The target was ThiS, a small bacterial sulfur-carrier protein of thiamine biosynthesis.

Target sequence: MEIRINGREERRKACSIAELVAGRGLTAGSLIVEHNGRIIKQDDWGEVMLGQGDVLEMLNFVGGG

The starting binder was an antibody Fv, numbered here sequentially along each chain.

Starting sequences: VH: QVQLVQSGAEVKKTGSSVKVSCKASGYNFGINTVHWVRQAPGQALEWMGHFNPLIDRTKYNDKFKGRVTLTVDRSMSTAYMELSSLRSEDTAMYYCKTQTGFGVYWGQGTMVTVSS VL: DIVMTQSPDSLAVSLGERATINCKSSQSLLYSGNGYRQLTWYQQKPGQPPKLLIYWASTRASGVPDRFSGSGSGTDFTLTISSLQAEDVAVYYCQNYYDGRLTFGQGTKVEIK

Here is the predicted structure of the unmutated complex.
Amino acid sequence: MEIRINGREERRKACSIAELVAGRGLTAGSLIVEHNGRIIKQDDWGEVMLGQGDVLEMLNFVGGG
Amino acid sequence: QVQLVQSGAEVKKTGSSVKVSCKASGYNFGINTVHWVRQAPGQALEWMGHFNPLIDRTKYNDKFKGRVTLTVDRSMSTAYMELSSLRSEDTAMYYCKTQTGFGVYWGQGTMVTVSS
Amino acid sequence: DIVMTQSPDSLAVSLGERATINCKSSQSLLYSGNGYRQLTWYQQKPGQPPKLLIYWASTRASGVPDRFSGSGSGTDFTLTISSLQAEDVAVYYCQNYYDGRLTFGQGTKVEIK
Repeated sequence: MEIRINGREERRKACSIAELVAGRGLTAGSLIVEHNGRIIKQDDWGEVMLGQGDVLEMLNFVGGG
Repeated sequence: QVQLVQSGAEVKKTGSSVKVSCKASGYNFGINTVHWVRQAPGQALEWMGHFNPLIDRTKYNDKFKGRVTLTVDRSMSTAYMELSSLRSEDTAMYYCKTQTGFGVYWGQGTMVTVSS
Repeated sequence: DIVMTQSPDSLAVSLGERATINCKSSQSLLYSGNGYRQLTWYQQKPGQPPKLLIYWASTRASGVPDRFSGSGSGTDFTLTISSLQAEDVAVYYCQNYYDGRLTFGQGTKVEIK
């Protein structure tokens, strides 16, 4: 399937948001995932399956940096 | 191929505890949530709770709160469900279940029979 | 809590005829954390664990015959078996996911008339 992640097109096999996060080496921490304009709670990531044409925005909240 | 293999059948007395294991293979155990579901003979499926290994969190069906403990052993890729203070109405088939990007997978079931 | 209600509780259908099973949720599954994508149908035969038929309300799992189809959205979902075969005699369950929890319908027993 083809999906857009942080404005960049990617071709990927079927996966959940949880699998995507882990596969990119990201940790849950303060990570926020927005799927097709909706924020998805971390506890729900394993149940949200990505489909063709999906749009993801992945953001880390880091105070002061 | 994803596979969930559960421990064998148990016969228990009322008031005791049971611990069912669910060994996972064919996927990354540290990512996918494991759900526990039971089915009393001739009855519908009933969700007991889950363990989310990605964020180390559990959720329980309030019906079982206080009696169910869900844990994992990551080194052995195994999930555990412990049910305490057993009653005769806890007689059921107990399943573990997970979901991956490729589908939904169930263990073969563990029959737990509770008698006085 | 979300309640999933199936209808009918049992269904007798002649071989080759259409079987239709309904599942209603007490709350809309649309955009409730991808609720409509989490609606799942299972087939269960005696002595076996549930077998995945349909996920995301309408997507057939691998190896499931074309005669099985799922449809619906919001609160109303349907499993259709377009031409009932002998091996389709089973109990069928819908399942919802919401807020970390699974909820199952009470099941629909399908028999040959």

The site spanned two helical stretches of the target, one carrying Ala18, Glu19 and Ala22, the other running from Gln42 to Glu47, with Lys41 and Met49 in the flanking loops. It was an acidic surface broken by nonpolar patches. All structures and outcomes came from computational prediction, and none was confirmed by experiment. Each round was compared with the template, the best design up to that point.

## Round 1: heavy-chain Gly101

The mutation p.Gly101Glu fell in CDR-H3, where the glycine backbone hydrogen-bonded to target Glu19. It was predicted to impair binding severely. The model could not place the antibody reliably, so no new contacts could be read. An acid beside Glu19 may have been repelled, or there may simply have been no room for a side chain.

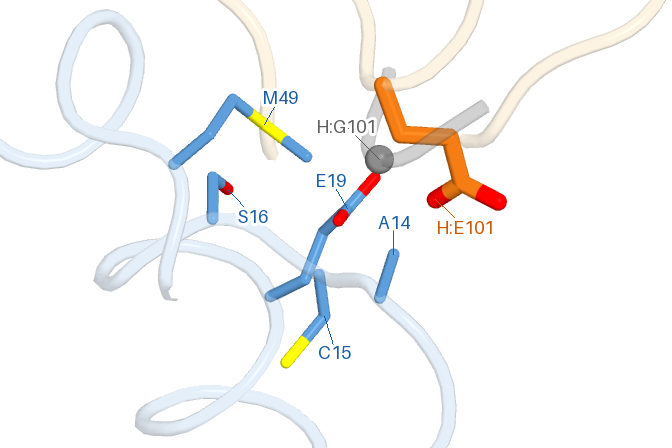
Heavy-chain p.Gly101Glu near target Ala14, Cys15, Ser16, Glu19 and Met49, with the old side chain gray, the new one orange and target residues blue. Dashes in these pictures mark polar contacts in a single prediction; the description keeps to bonds found in a majority of the models.

## Round 2: heavy-chain Gly101

Next, p.Gly101Met put an uncharged side chain at the same backbone contact with target Glu19. This ranked far worse, again without a trustworthy pose. Since charge could not explain both results, the loop probably needed glycine's small size or conformational freedom.

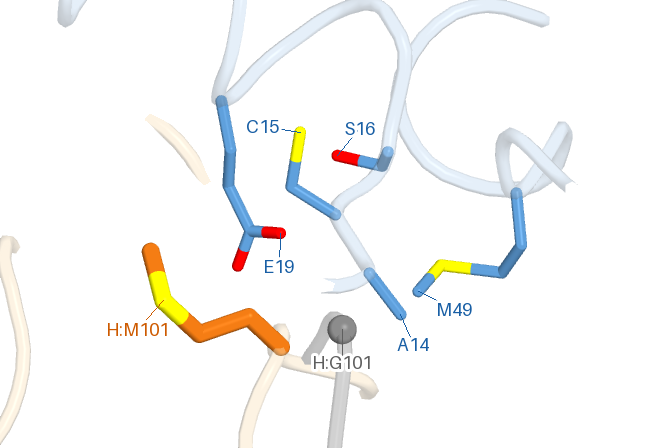
Heavy-chain p.Gly101Met with target Ala14, Cys15, Ser16, Glu19 and Met49.

## Round 3: heavy-chain Ile55

In CDR-H2, p.Ile55Phe replaced a residue resting against target Gln42 and Asp43. Predicted binding was essentially unchanged, and the template stayed. The ring reached target Ala28, Gln42 and Trp45, but heavy-chain Leu54 lost Trp45 and heavy-chain Lys59 lost its salt bridge to target Asp43. Gains and losses apparently cancelled.

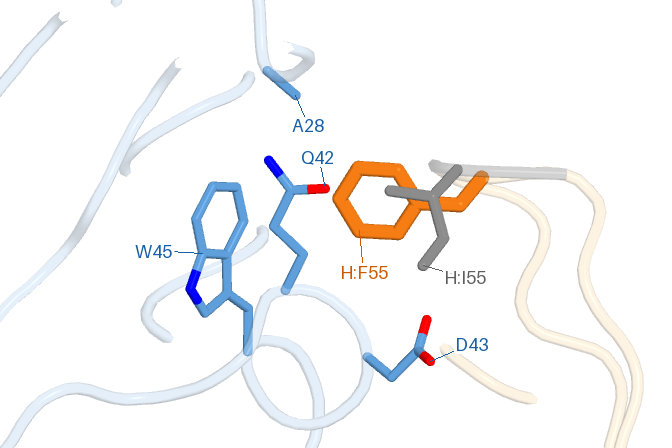
Heavy-chain p.Ile55Phe with target Ala28, Gln42, Asp43 and Trp45.

## Round 4: heavy-chain Phe102

The mutation p.Phe102Ala removed a CDR-H3 ring that only grazed target Ala14. It was predicted to improve binding and entered the template. Alanine just brushed target Ala14 and Met49, while light-chain Tyr97 lost a hydrogen bond to the target Asp43 backbone. These contacts did not explain the gain, though less bulk may have let the loop settle.

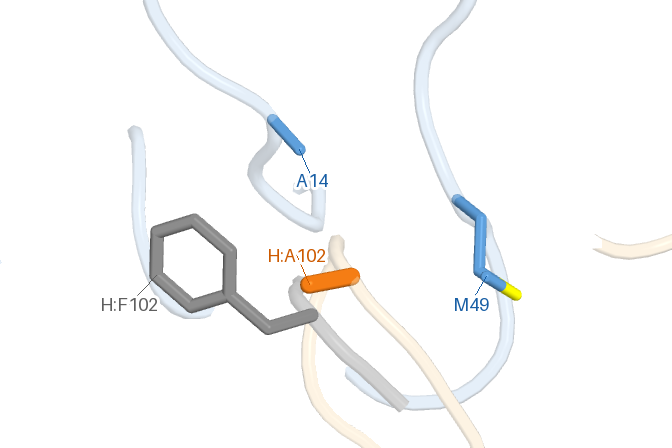
Heavy-chain p.Phe102Ala with target Ala14 and Met49.

## Round 5: heavy-chain Ile31 and light-chain Trp56

This round combined p.Ile31Thr/p.Trp56Tyr. The CDR-H1 isoleucine lay against target Ala18, Glu19 and Ala22, and the CDR-L2 tryptophan made only glancing contact with target Met49. The pair ranked about level with the template and was not kept. Threonine held the same contacts, tyrosine hydrogen-bonded to the Met49 backbone, and light-chain Tyr36 met target Asp44, Glu47 and Val48. Both mutations may have been neutral, or they may have offset each other.

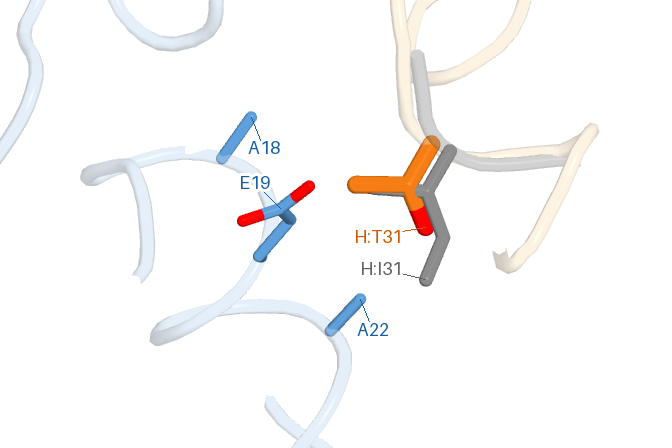
Heavy-chain p.Ile31Thr with target Ala18, Glu19 and Ala22.

## Round 6: heavy-chain Lys59

With p.Lys59Gln, CDR-H2 gave up a lysine that packed against target Asp43 and formed a salt bridge with it. The mutation was predicted to weaken binding. Glutamine found no stable partner, and heavy-chain Asn52 also lost its hydrogen bond to Asp43. New contacts from heavy-chain Arg57 and light-chain Tyr36 did not compensate, suggesting that the positive charge mattered.

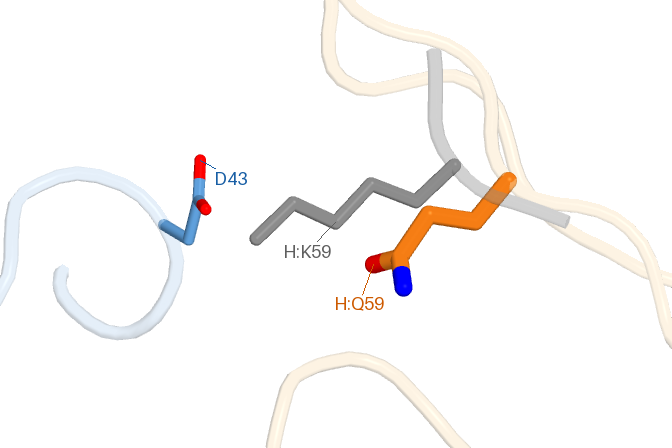
Heavy-chain p.Lys59Gln with target Asp43.

## Round 7: heavy-chain Thr100 and light-chain Tyr31

The pair p.Thr100Leu/p.Tyr31Ile altered a CDR-H3 threonine that skimmed target Glu19 and Met49, and a CDR-L1 tyrosine lying against target Arg38 and Ile40. By the model, this design was less likely to bind. Leucine hardly reached Glu19, and isoleucine kept Arg38 but lost Ile40. The missing aromatic surface was a plausible cause, although neither mutation was tested alone.

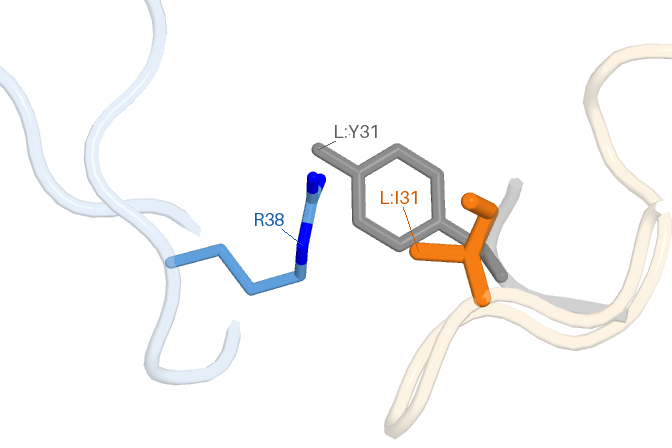
Light-chain p.Tyr31Ile with target Arg38, the old binder superposed on the new pose.

## Round 8: heavy-chain Gln99

In CDR-H3, p.Gln99Arg replaced a glutamine that hydrogen-bonded to the target Glu47 backbone and leaned on target Met49. The design ranked better and became the template. Arginine kept the Met49 packing but not the hydrogen bond, and light-chain Tyr55 lost contact with Met49. No new salt bridge appeared, so the contacts left the gain unexplained; a long, positive side chain may have suited the acidic surroundings.

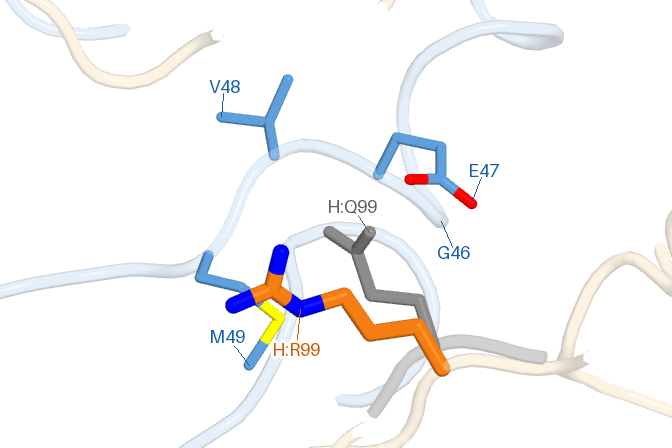
Heavy-chain p.Gln99Arg with target Gly46, Glu47, Val48 and Met49.

## Round 9: heavy-chain Thr100

The mutation p.Thr100Glu changed the threonine that sat at the fringe of target Glu19 and Met49. It made no appreciable difference to predicted binding and was dropped. The new carboxylate lay near that of Glu19, while the light-chain Leu30 backbone gained a hydrogen bond to target Arg38. The position seemed peripheral enough to tolerate some repulsion.

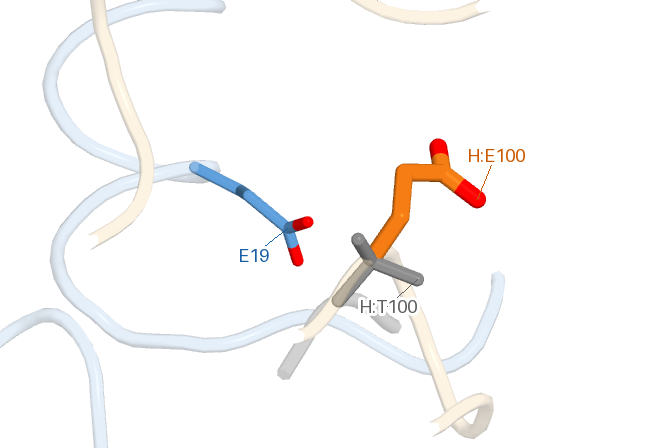
Heavy-chain p.Thr100Glu with target Glu19.

## Round 10: light-chain Tyr97 and Asp99

Both mutations in p.Tyr97Asn/p.Asp99Ser lay in CDR-L3. The tyrosine hydrogen-bonded to target Asp44 and packed against it and Glu47; the aspartate formed a salt bridge with target Lys41 but sat close to Asp44. Together they were predicted to weaken binding sharply.

Asparagine retained only Glu47, and serine made a backbone hydrogen bond to Asp44. Salt bridges shifted elsewhere, and heavy-chain His50 and Asn52 lost their hydrogen bonds to target Asp43. Losing the ring, the Lys41 pairing, or both could have been responsible.

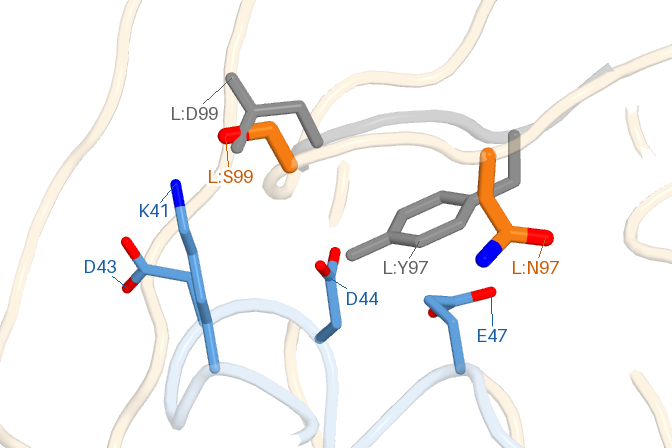
Light-chain p.Tyr97Asn/p.Asp99Ser with target Lys41, Asp43, Asp44 and Glu47.

## Round 11: heavy-chain Leu54 and Arg99

In p.Leu54Ile/p.Arg99Phe, the CDR-H2 leucine had been nestled against target Ala18 and Trp45, and the CDR-H3 arginine against target Met49. The design ranked far below the template. With no reliable pose, the cause stayed open: earlier branching at 54 or a rigid, uncharged ring at 99 might each have spoiled the fit.

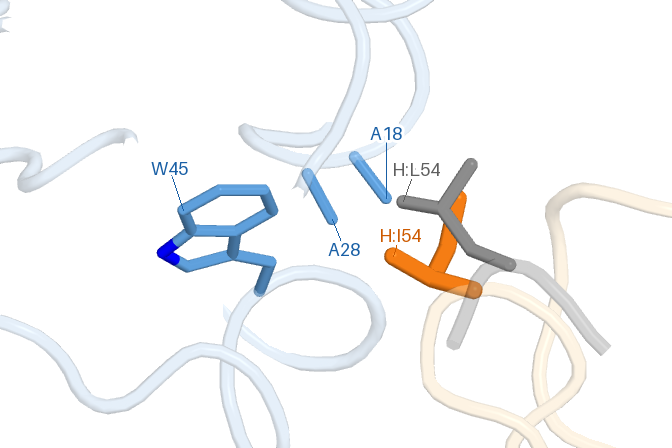
Heavy-chain p.Leu54Ile with target Ala18, Ala28 and Trp45.

## Round 12: heavy-chain Arg99

On its own, p.Arg99Gly removed the side chain lying against target Met49. The model made this design much less likely to bind. Glycine scarcely touched target Glu47, and the pose shifted. Despite new contacts elsewhere, heavy-chain Asn32 and Gly101 lost their hydrogen bonds to target Glu19, and heavy-chain His35 lost its bond to Glu47. A long side chain here, glutamine or arginine, probably helped hold the interface in register.

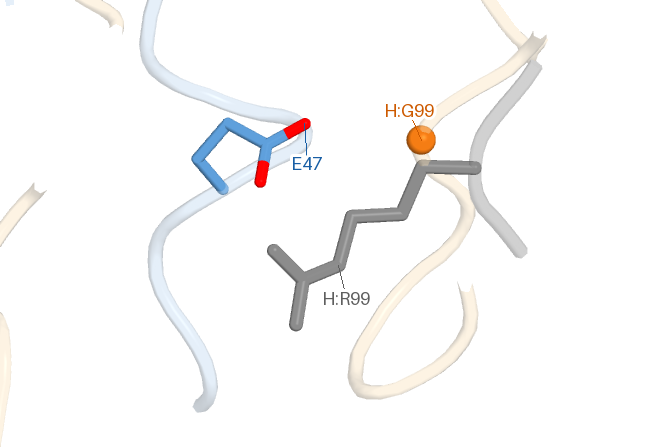
Heavy-chain p.Arg99Gly with target Glu47, the old binder superposed on the new pose.

## Round 13: light-chain Asn34

In CDR-L1, p.Asn34Phe replaced a residue in marginal contact with target Asn36. The ranking hardly moved, and the template was retained. Phenylalanine lay against target Ile40, Asp44 and Val48, but the added packing brought no predicted benefit, perhaps because covering an acidic group with a ring carries a cost.

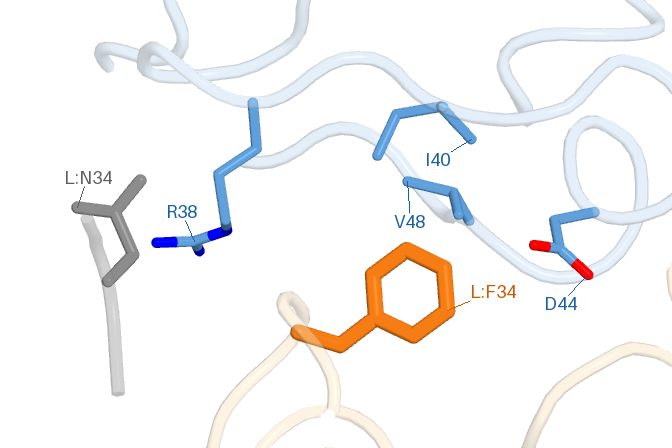
Light-chain p.Asn34Phe with target Arg38, Ile40, Asp44 and Val48, the old binder superposed on the new pose.

## Round 14: heavy-chain Ile31

The mutation p.Ile31Arg changed the residue seated on target Ala18, Glu19 and Ala22. It was predicted to impair binding greatly, and no dependable pose emerged. Although arginine could in principle pair with Glu19, this alanine-rich helix face, which had accommodated isoleucine and threonine, probably required something compact.

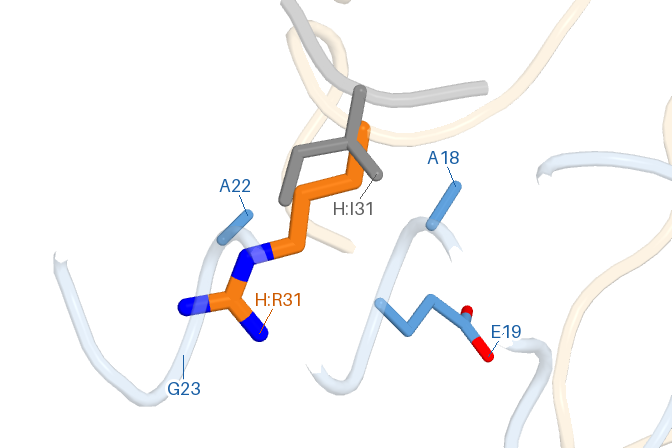
Heavy-chain p.Ile31Arg with target Ala18, Glu19, Ala22 and Gly23.

## Round 15: heavy-chain Ile31 and light-chain Tyr97

The pair p.Ile31Val/p.Tyr97Phe trimmed a carbon from the isoleucine on target Ala18, Glu19 and Ala22, and removed the tyrosine hydroxyl from a ring that hydrogen-bonded to target Asp44 and packed on Asp44 and Glu47. It was predicted to strengthen binding, and both mutations joined the template.

Valine preserved the helix contacts. Phenylalanine gave up the hydrogen bond but extended its packing to target Val48. Heavy-chain Ile55 reached target Ala28, light-chain Leu30 and Tyr31 gained hydrogen bonds to target Arg38 and Lys41, and light-chain Asp99 no longer crowded Asp44. The fit may have become snugger, but neither mutation could be credited separately.

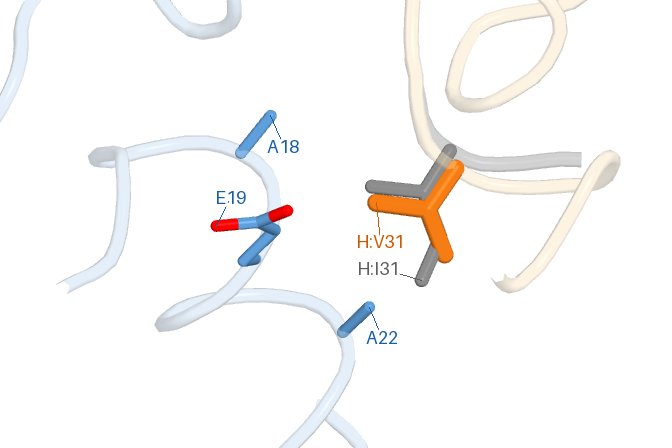
Heavy-chain p.Ile31Val with target Ala18, Glu19 and Ala22.

## Round 16: light-chain Phe97

The mutation p.Phe97Lys put a positive charge in place of the ring resting on target Asp44, Glu47 and Val48. It ranked far worse. Lysine formed a salt bridge with Glu47, as did heavy-chain Arg99, and hydrogen-bonded to the target Asp43 backbone. However, the Asp44 and Val48 packing disappeared, along with the hydrogen bonds from heavy-chain Asn32 to target Glu19 and heavy-chain His35 to Glu47. Taken with round 10, this suggested that an aromatic ring served better here than polarity or charge.

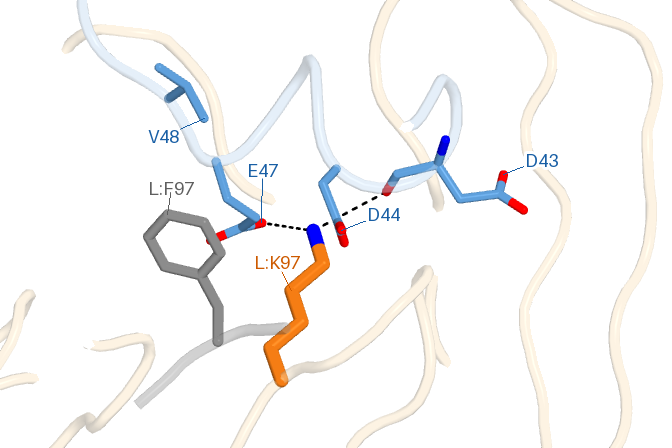
Light-chain p.Phe97Lys with target Asp43, Asp44, Glu47 and Val48.

## The resulting design

The best design was that of round 15, carrying heavy-chain p.Ile31Val/p.Gln99Arg/p.Phe102Ala and light-chain p.Tyr97Phe. It ranked far better than the starting antibody, with a confidently predicted interface.

Final sequences: VH: QVQLVQSGAEVKKTGSSVKVSCKASGYNFGVNTVHWVRQAPGQALEWMGHFNPLIDRTKYNDKFKGRVTLTVDRSMSTAYMELSSLRSEDTAMYYCKTRTGAGVYWGQGTMVTVSS VL: DIVMTQSPDSLAVSLGERATINCKSSQSLLYSGNGYRQLTWYQQKPGQPPKLLIYWASTRASGVPDRFSGSGSGTDFTLTISSLQAEDVAVYYCQNFYDGRLTFGQGTKVEIK

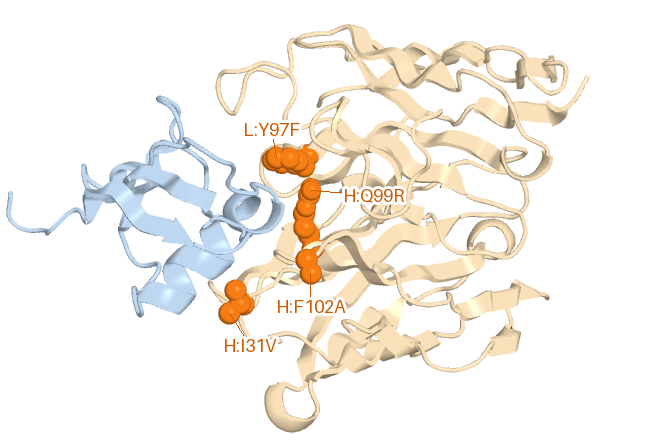
The whole final complex, with the target pale blue, the binder pale orange and side chains that differ from the start as orange spheres.

## What the target wanted

On the target's Ala18–Ala22 helix, the predictions favored a compact, branched residue at heavy-chain 31, with heavy-chain Asn32 and the Gly101 backbone bonding to Glu19. Heavy-chain Leu54 covered target Ala18 and Trp45. Along CDR-H3, they favored a long side chain, preferably arginine, at 99 against target Met49, glycine at 101 and alanine over phenylalanine at 102.

On the second helix, they favored a positive charge at heavy-chain 59 for target Asp43, which heavy-chain Arg57 also engaged, and an aromatic ring at light-chain 97 over target Asp44, Glu47 and Val48. Heavy-chain His35 bonded to Glu47. Light-chain Tyr31 and Asp99, the latter paired with target Lys41, looked worth keeping, though each was changed only alongside another mutation.

The predictions argued against adding a side chain at heavy-chain 101, stripping the one at heavy-chain 99, or neutralizing heavy-chain 59. Extra aromatic bulk at heavy-chain 55 or light-chain 34 bought nothing. Acidic as the site was, the model favored positive charge only in particular places, and penalized it heavily where it replaced nonpolar packing at heavy-chain 31 or light-chain 97.